# Redesigning a minibinder for a Nitrospirota HTH luxR-type domain-containing protein

Target sequence: MAKAVGKPRVRKSLADLEPPPRAKRPEALTSREQEILELIWAGFKNKEIGQRLKISVKTVEAHRANMMKKMRVSNTAQLLKTAIQGSMLKIR

Starting binder: SSEELLRLLAKLLSGDISEEEQIELERVGHRALRAKIERVRARGGPDAERIIRYAKSAYKELLDVIVDPNASEEAIIRAMRRFLEALQ

Co-folded model of the target and the binder:
Amino acid sequence: MAKAVGKPRVRKSLADLEPPPRAKRPEALTSREQEILELIWAGFKNKEIGQRLKISVKTVEAHRANMMKKMRVSNTAQLLKTAIQGSMLKIR
Amino acid sequence: SSEELLRLLAKLLSGDISEEEQIELERVGHRALRAKIERVRARGGPDAERIIRYAKSAYKELLDVIVDPNASEEAIIRAMRRFLEALQ
């Protein structure tokens, strides 16, 4: 186990560093959220997603925020990783 | 492992990846590619060469986004998806 450089004045207990309690099972995505998730996974930007679904960029952003809240993630990388692990995205 | 590959790919996509982790991602990715090639060769069949070429091309695209400081989020997602699909 590597020591911090300098004097060890900070002690981290395992309780302070423990992950939060296991999150509740994520809520199911709505059909629109699933469509948007698939388009994110296909590599489309928000503007392109809005064009394909005939909704505004702002609406796309709102759906992405709702998905992130449901899945308890804070960025696209976490969203996609969680979706793959939870089988909300199929890897063909 | 597939968990380690996915973890490192997510760090690449978020931009929260160290140089050491980039090197590990390349290593883990290469190991996964070699395992895929071995499975395809063991199974054989008329499509084996085509499948192997596709997997190698997907790995190269991944390497390109790893080293490109200007790679867009979308380009990284496409490379990530393509590589994970090739490994199936």

All structures and effects on binding described here were computed predictions, not measurements.

## 1. Glu24Arg+Ile51Lys

Binder residues Glu24, in helix 2, and Ile51, in helix 3, made no steady contact with the target. Replacing both was expected to enhance affinity, and this variant became the parent. Neither new side chain engaged the target, so the contacts did not explain the gain.

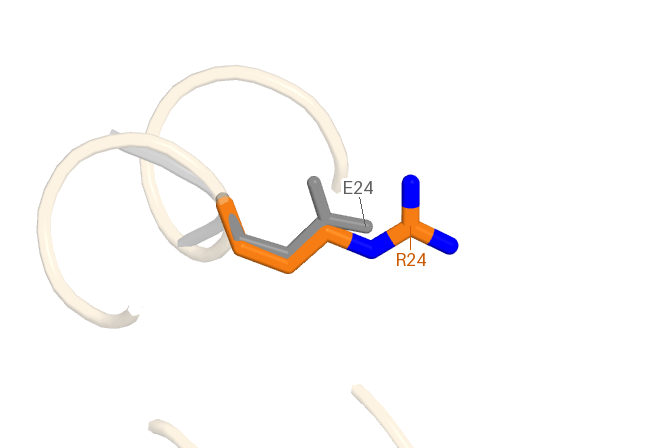
Glu24Arg, with no target residue near enough to draw; close-ups show old side chains in gray, new ones in orange and target residues in blue. The close-ups each come from a single predicted structure, whose polar contacts are dashed; the discussion ignores those that don't recur across predictions.

## 2. Leu6Ser+Arg81Met+Gln88Asp

Leu6, in binder helix 1, lay against target Lys81, Ile84 and Gln85. Arg81, in helix 4, rested on target Trp41 and hydrogen-bonded to its backbone, while the terminal Gln88 touched target Ile91. The variant was expected to reduce affinity greatly, and the parent was kept. No reliable complex emerged. Lost nonpolar surface and a lost hydrogen bond were plausible causes, but could not be separated.

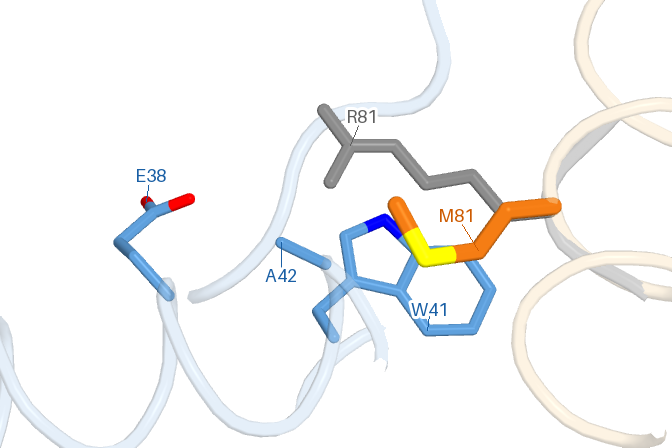
Arg81Met superimposed on the parent's pose, near target Glu38, Trp41 and Ala42.

## 3. Leu13Gln+Glu74Gln+Glu85Gln

Leu13, in binder helix 1, touched target Ala77. In helix 4, Glu74 met target Gly43 and Lys45, and Glu85 met target Arg92. A steep reduction in affinity was expected, and the variant was discarded. Its placement on the target was uncertain, perhaps because it made a hydrophobic contact polar and neutralized two acids facing basic residues.

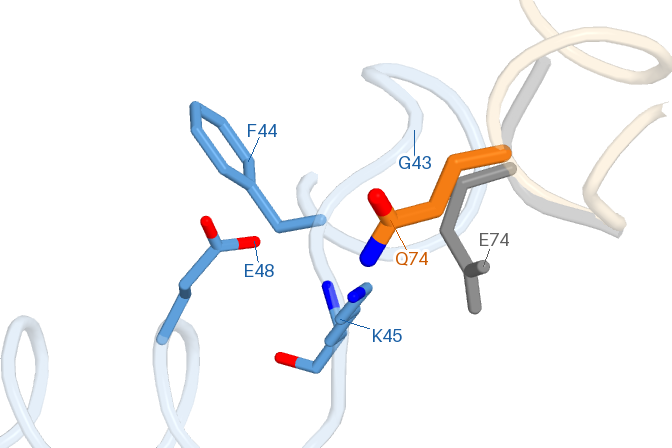
Glu74Gln overlaid on the parent's pose, with target Gly43, Phe44, Lys45 and Glu48.

## 4. Arg78Gln+Glu85Lys

Binder Arg78, in helix 4, hydrogen-bonded to the backbone of target Gly43, and binder Glu85 lay against target Arg92. The pair was expected to reduce affinity sharply and was rejected. Gln78 only grazed target Ala42 and Gly43. Lys85 touched target Ile91 and Arg92 and bonded to the latter's backbone, but the lost Gly43 bond and the newly adjacent positive charges probably outweighed this.

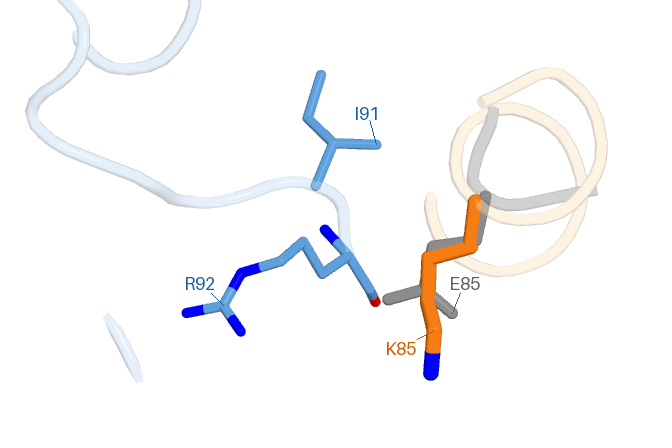
Glu85Lys beside target Ile91 and Arg92.

## 5. Arg7Tyr+Ile77Val+Arg81Met

Binder Arg7, in helix 1, just brushed target Lys81. Ile77, in helix 4, nestled against target Ile40, Trp41 and Leu80, and binder Arg81 also engaged Trp41. Affinity was expected to fall greatly, so the parent stayed. The complex could not be modelled with confidence. The smaller valine may have underfilled the hydrophobic patch, although Arg81Met, shared with variant 2, was also a suspect.

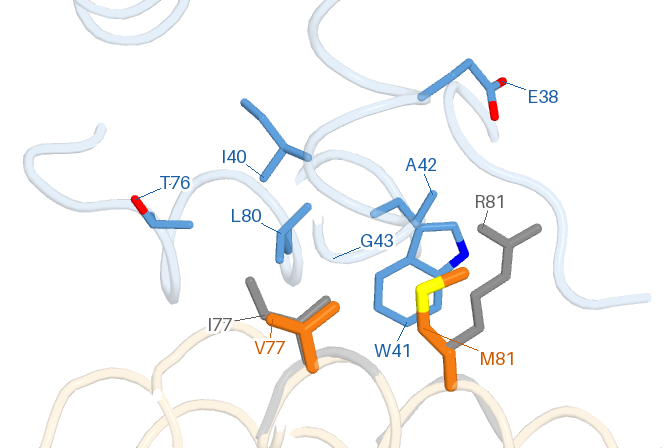
Ile77Val+Arg81Met placed on the parent's pose, with target residues including Ile40, Trp41 and Leu80.

## 6. Gln88Asn

Gln88, at the binder's C-terminus, touched target Ile91. Shortening it by one methylene group was expected to enhance affinity, and the substitution was carried forward. Asn88 contacted both target Ile91 and Arg92 and hydrogen-bonded to the Ile91 backbone, which may have secured this edge of the interface.

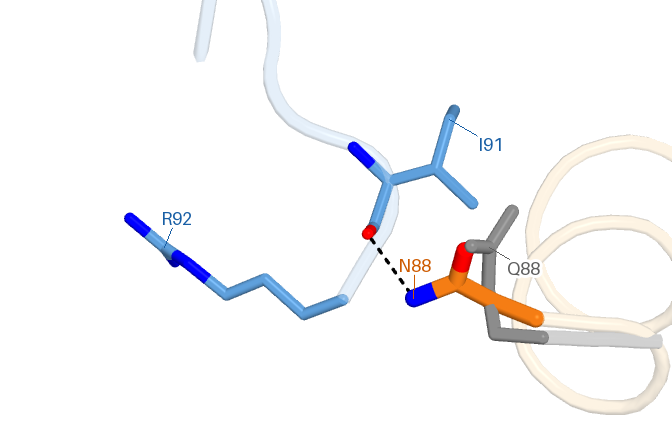
Gln88Asn with target Ile91 and Arg92.

## 7. Leu6Phe

Binder Leu6 sat against Lys81, Ile84 and Gln85 on a target helix. Phenylalanine here was expected to reduce affinity substantially and was not adopted. The ring kept target Lys81 and Ile84 but missed Gln85, and binder Ala10 lost its contact with target Lys81. In these surroundings the bulkier residue apparently disturbed helix 1, a cost that a new hydrogen bond from binder Glu73 to target Thr76 did not offset.

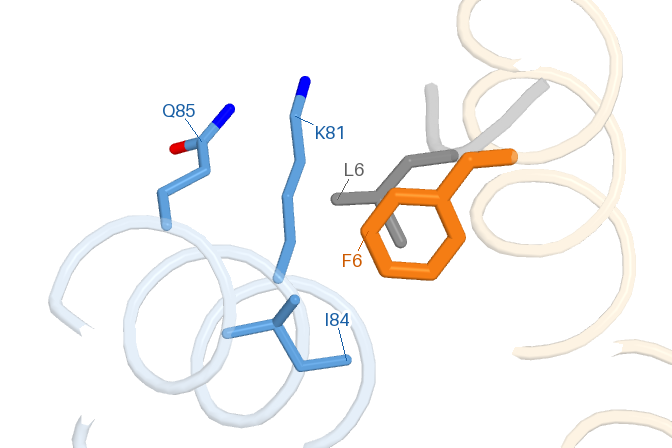
Leu6Phe against target Lys81, Ile84 and Gln85.

## 8. Glu3Gln

Glu3, near the start of binder helix 1, had no lasting target contact. Removing its charge was expected to leave affinity about the same, and the parent was retained. Gln3 also stayed clear of the target, which probably explained the indifference.

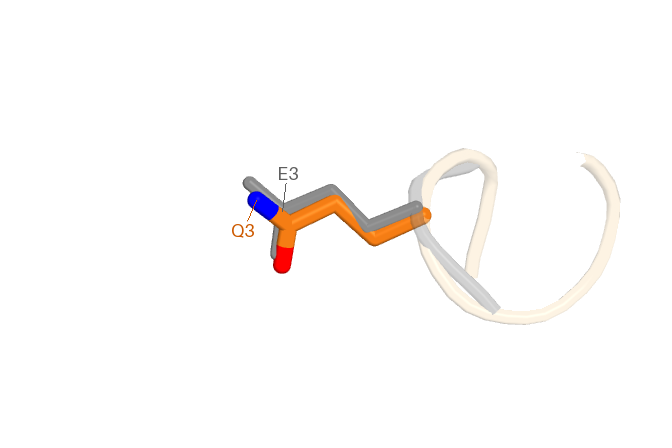
Glu3Gln, with no target residue close enough to show.

## 9. Leu13Val

Binder Leu13 rested on target Ala77. A large reduction in affinity was expected with valine, so leucine stayed. Val13 still touched Ala77, and the contacts alone did not account for the loss. Valine is shorter and less favorable in helices, so it may have filled the space poorly or destabilized helix 1.

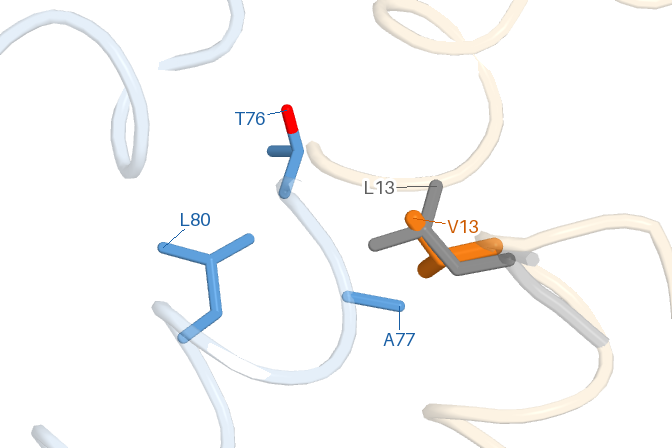
Leu13Val near target Thr76, Ala77 and Leu80.

## 10. Arg81Glu

Binder Arg81 lay on target Trp41, close to the like charge of target Arg92. Reversing its charge was expected to reduce affinity severely, and the variant was dropped. No dependable binding mode was found. Arginine's long, flat, cationic side chain suits an aromatic ring, and this probably mattered more than any repulsion from Arg92. Methionine had not preserved the pose either, though only alongside other substitutions.

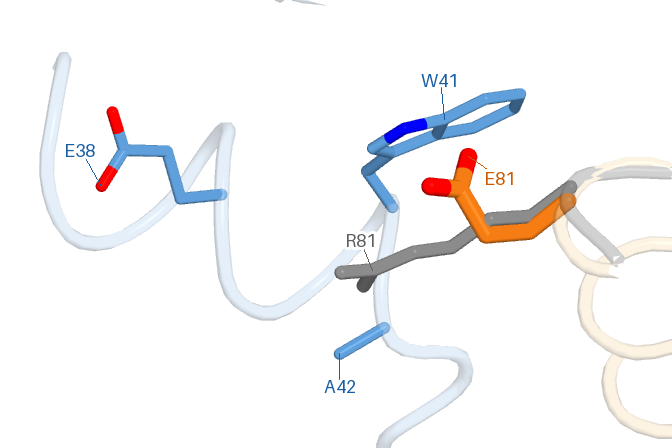
Arg81Glu superimposed on the parent's pose, beside target Glu38, Trp41 and Ala42.

## 11. Ala10Ile+Asn88Gln

Ala10, in binder helix 1, touched target Lys81, while binder Asn88 contacted target Ile91 and Arg92 and bonded to the Ile91 backbone. Little change in affinity was expected, and the parent remained. Ile10 reached target Ala77 as well as Lys81, but binder Leu6 lost target Lys81 and Gln85, and Gln88 kept its neighbors without the hydrogen bond. Gains and losses seemed to cancel.

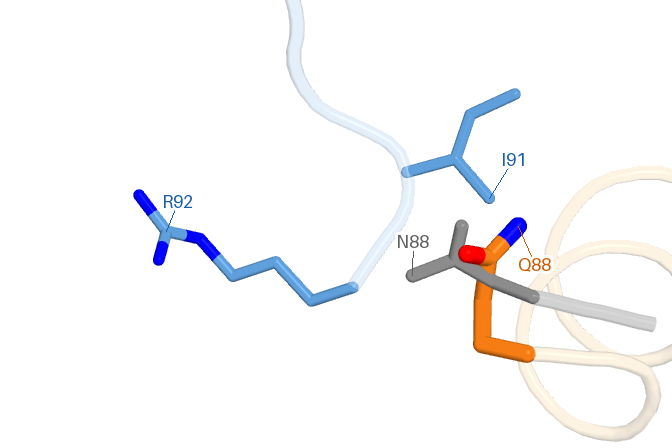
Asn88Gln next to target Ile91 and Arg92.

## 12. Glu73His

Glu73, early in binder helix 4, touched target Thr76. Histidine was expected to reduce affinity markedly and was rejected. His73 made no steady target contact, although binder Leu13 now reached Thr76. The ring probably could not replace a flexible carboxylate able to accept a hydrogen bond from threonine.

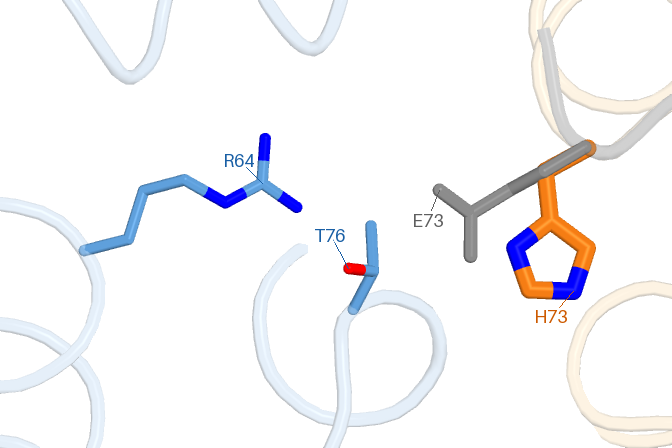
Glu73His with target Arg64 and Thr76.

## 13. Glu73Arg+Glu85Lys

Binder Glu73 and Glu85 met target Thr76 and Arg92, respectively. With both made basic, affinity was expected to drop steeply, and the parent was kept. The binder had no well-defined position on the target. Repulsion from target Arg64, near binder position 73, and from Arg92 was a plausible cause.

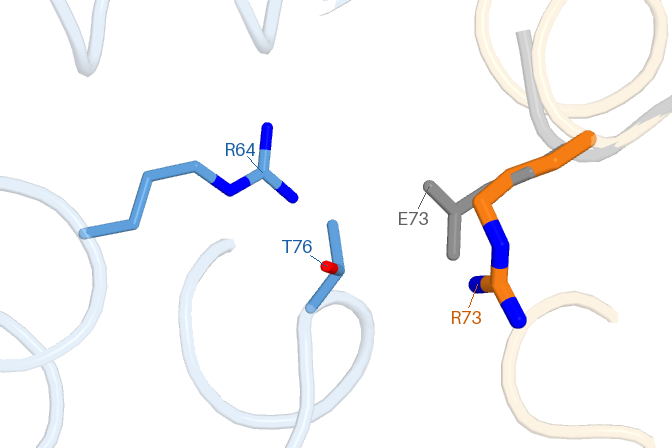
Glu73Arg overlaid on the parent's pose, near target Arg64 and Thr76.

## 14. Arg78Ser+Glu85Ala

Binder Arg78 bonded to the target's Gly43 backbone, and binder Glu85 adjoined target Arg92. Truncating both was expected to reduce affinity greatly, so neither substitution was retained. Ser78 lost steady contact with the target. Ala85 touched target Ile91 and Arg92, while binder Asn88 lost its packing against Ile91. Either truncation could have contributed.

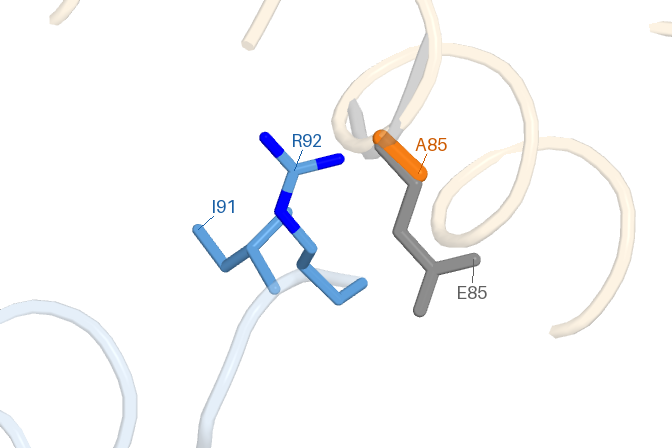
Glu85Ala, from the double variant, with target Ile91 and Arg92.

## 15. Glu85Ala

Here binder Glu85, the neighbor of target Arg92, was replaced alone. The substitution was expected to reduce affinity, though less than in variant 14, and was set aside. Ala85 again touched target Ile91 and Arg92, but binder Leu84 lost Ile91. The result suggested that a negative charge was useful here, and that Arg78Ser had added to the previous loss.

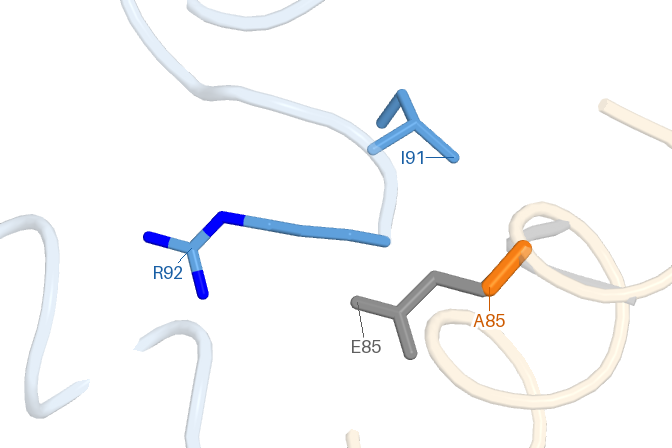
Glu85Ala alone, beside target Ile91 and Arg92.

## 16. Leu6Phe+Ala10Ile+Asn88Gln

Binder Leu6 touched target Lys81, Ile84 and Gln85, binder Ala10 shared that lysine, and binder Asn88 engaged target Ile91 and Arg92. Together the substitutions were expected to enhance affinity, and this variant became the parent. Phe6 held all three of leucine's partners, Ile10 touched target Lys81, and binder Ile77 gained target Gly43. Gln88 kept its neighbors but not the backbone bond.

Leu6Phe alone had been strongly unfavorable, and the other two together neutral, so the benefit depended on the combination. Ile10, one helical turn away, may have helped seat the ring, although a role for Gln88 could not be excluded.

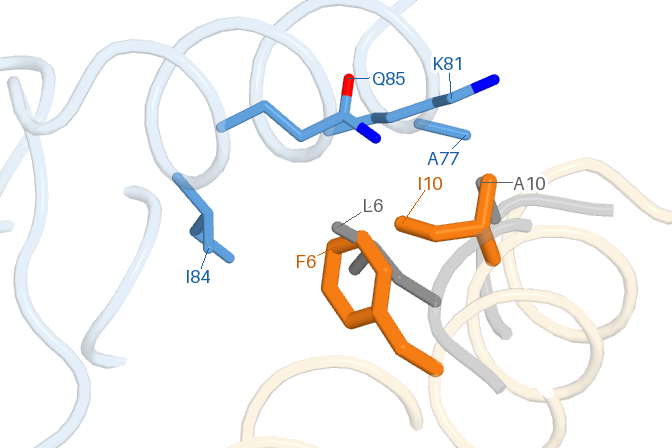
Leu6Phe+Ala10Ile against target Ala77, Lys81, Ile84 and Gln85.

## 17. Lys56Glu+Glu61Gln

Lys56 and Glu61, in binder helix 3, had no persistent target contacts. Affinity was expected to be essentially unchanged, and the parent was kept. Both replacements also remained off the interface, consistent with their small effect.

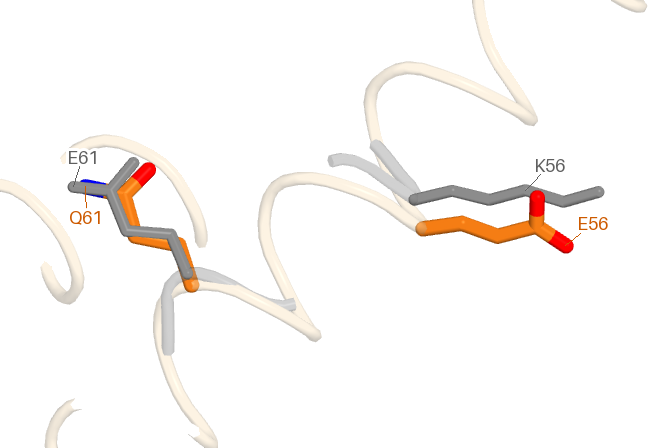
Lys56Glu+Glu61Gln, with no target residue within drawing range.

## The final design and the target's preferences

Variant 16 was the best design. It carried Leu6Phe+Ala10Ile+Glu24Arg+Ile51Lys, with position 88 restored to glutamine. Its interface was modelled with confidence, and its expected affinity was far higher than that of the starting binder.

Final binder: SSEELFRLLIKLLSGDISEEEQIRLERVGHRALRAKIERVRARGGPDAERKIRYAKSAYKELLDVIVDPNASEEAIIRAMRRFLEALQ

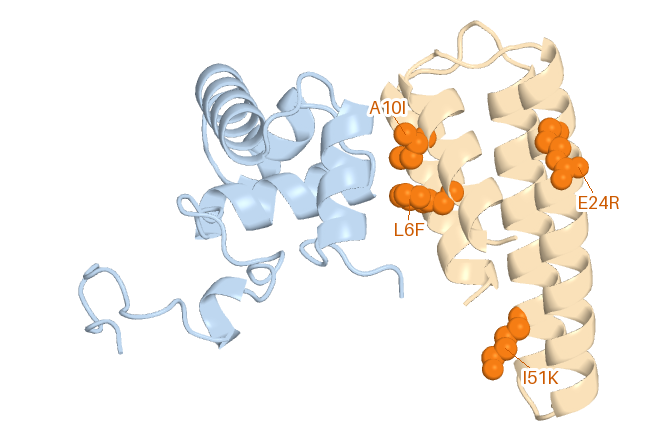
The final complex, with the target in pale blue, the binder in pale orange and side chains differing from the start as orange spheres.

On binder helix 1, the predictions favored hydrophobic side chains fitted as a group: Phe6 against target Lys81, Ile84 and Gln85, Ile10 against that same lysine, and Leu13 over target Ala77.

On helix 4, the favored designs kept a nonpolar center. Binder Ile77 covered target Ile40, Trp41 and Leu80, binder Met80 met Trp41, and binder Leu84 met target Ile91, although none was varied alone. Around it, the predictions favored binder Arg81 on target Trp41, binder Arg78 bonded to the target's Gly43 backbone, and glutamates at binder positions 73, 74 and 85, facing target Thr76, Lys45 and Arg92. The support for Glu74 was indirect. Either asparagine or glutamine could serve at binder position 88, depending on context.

The predictions argued against shortening binder Leu13 or Arg78, making position 81 acidic, removing the interface glutamates, or introducing Phe6 without its accompanying substitutions.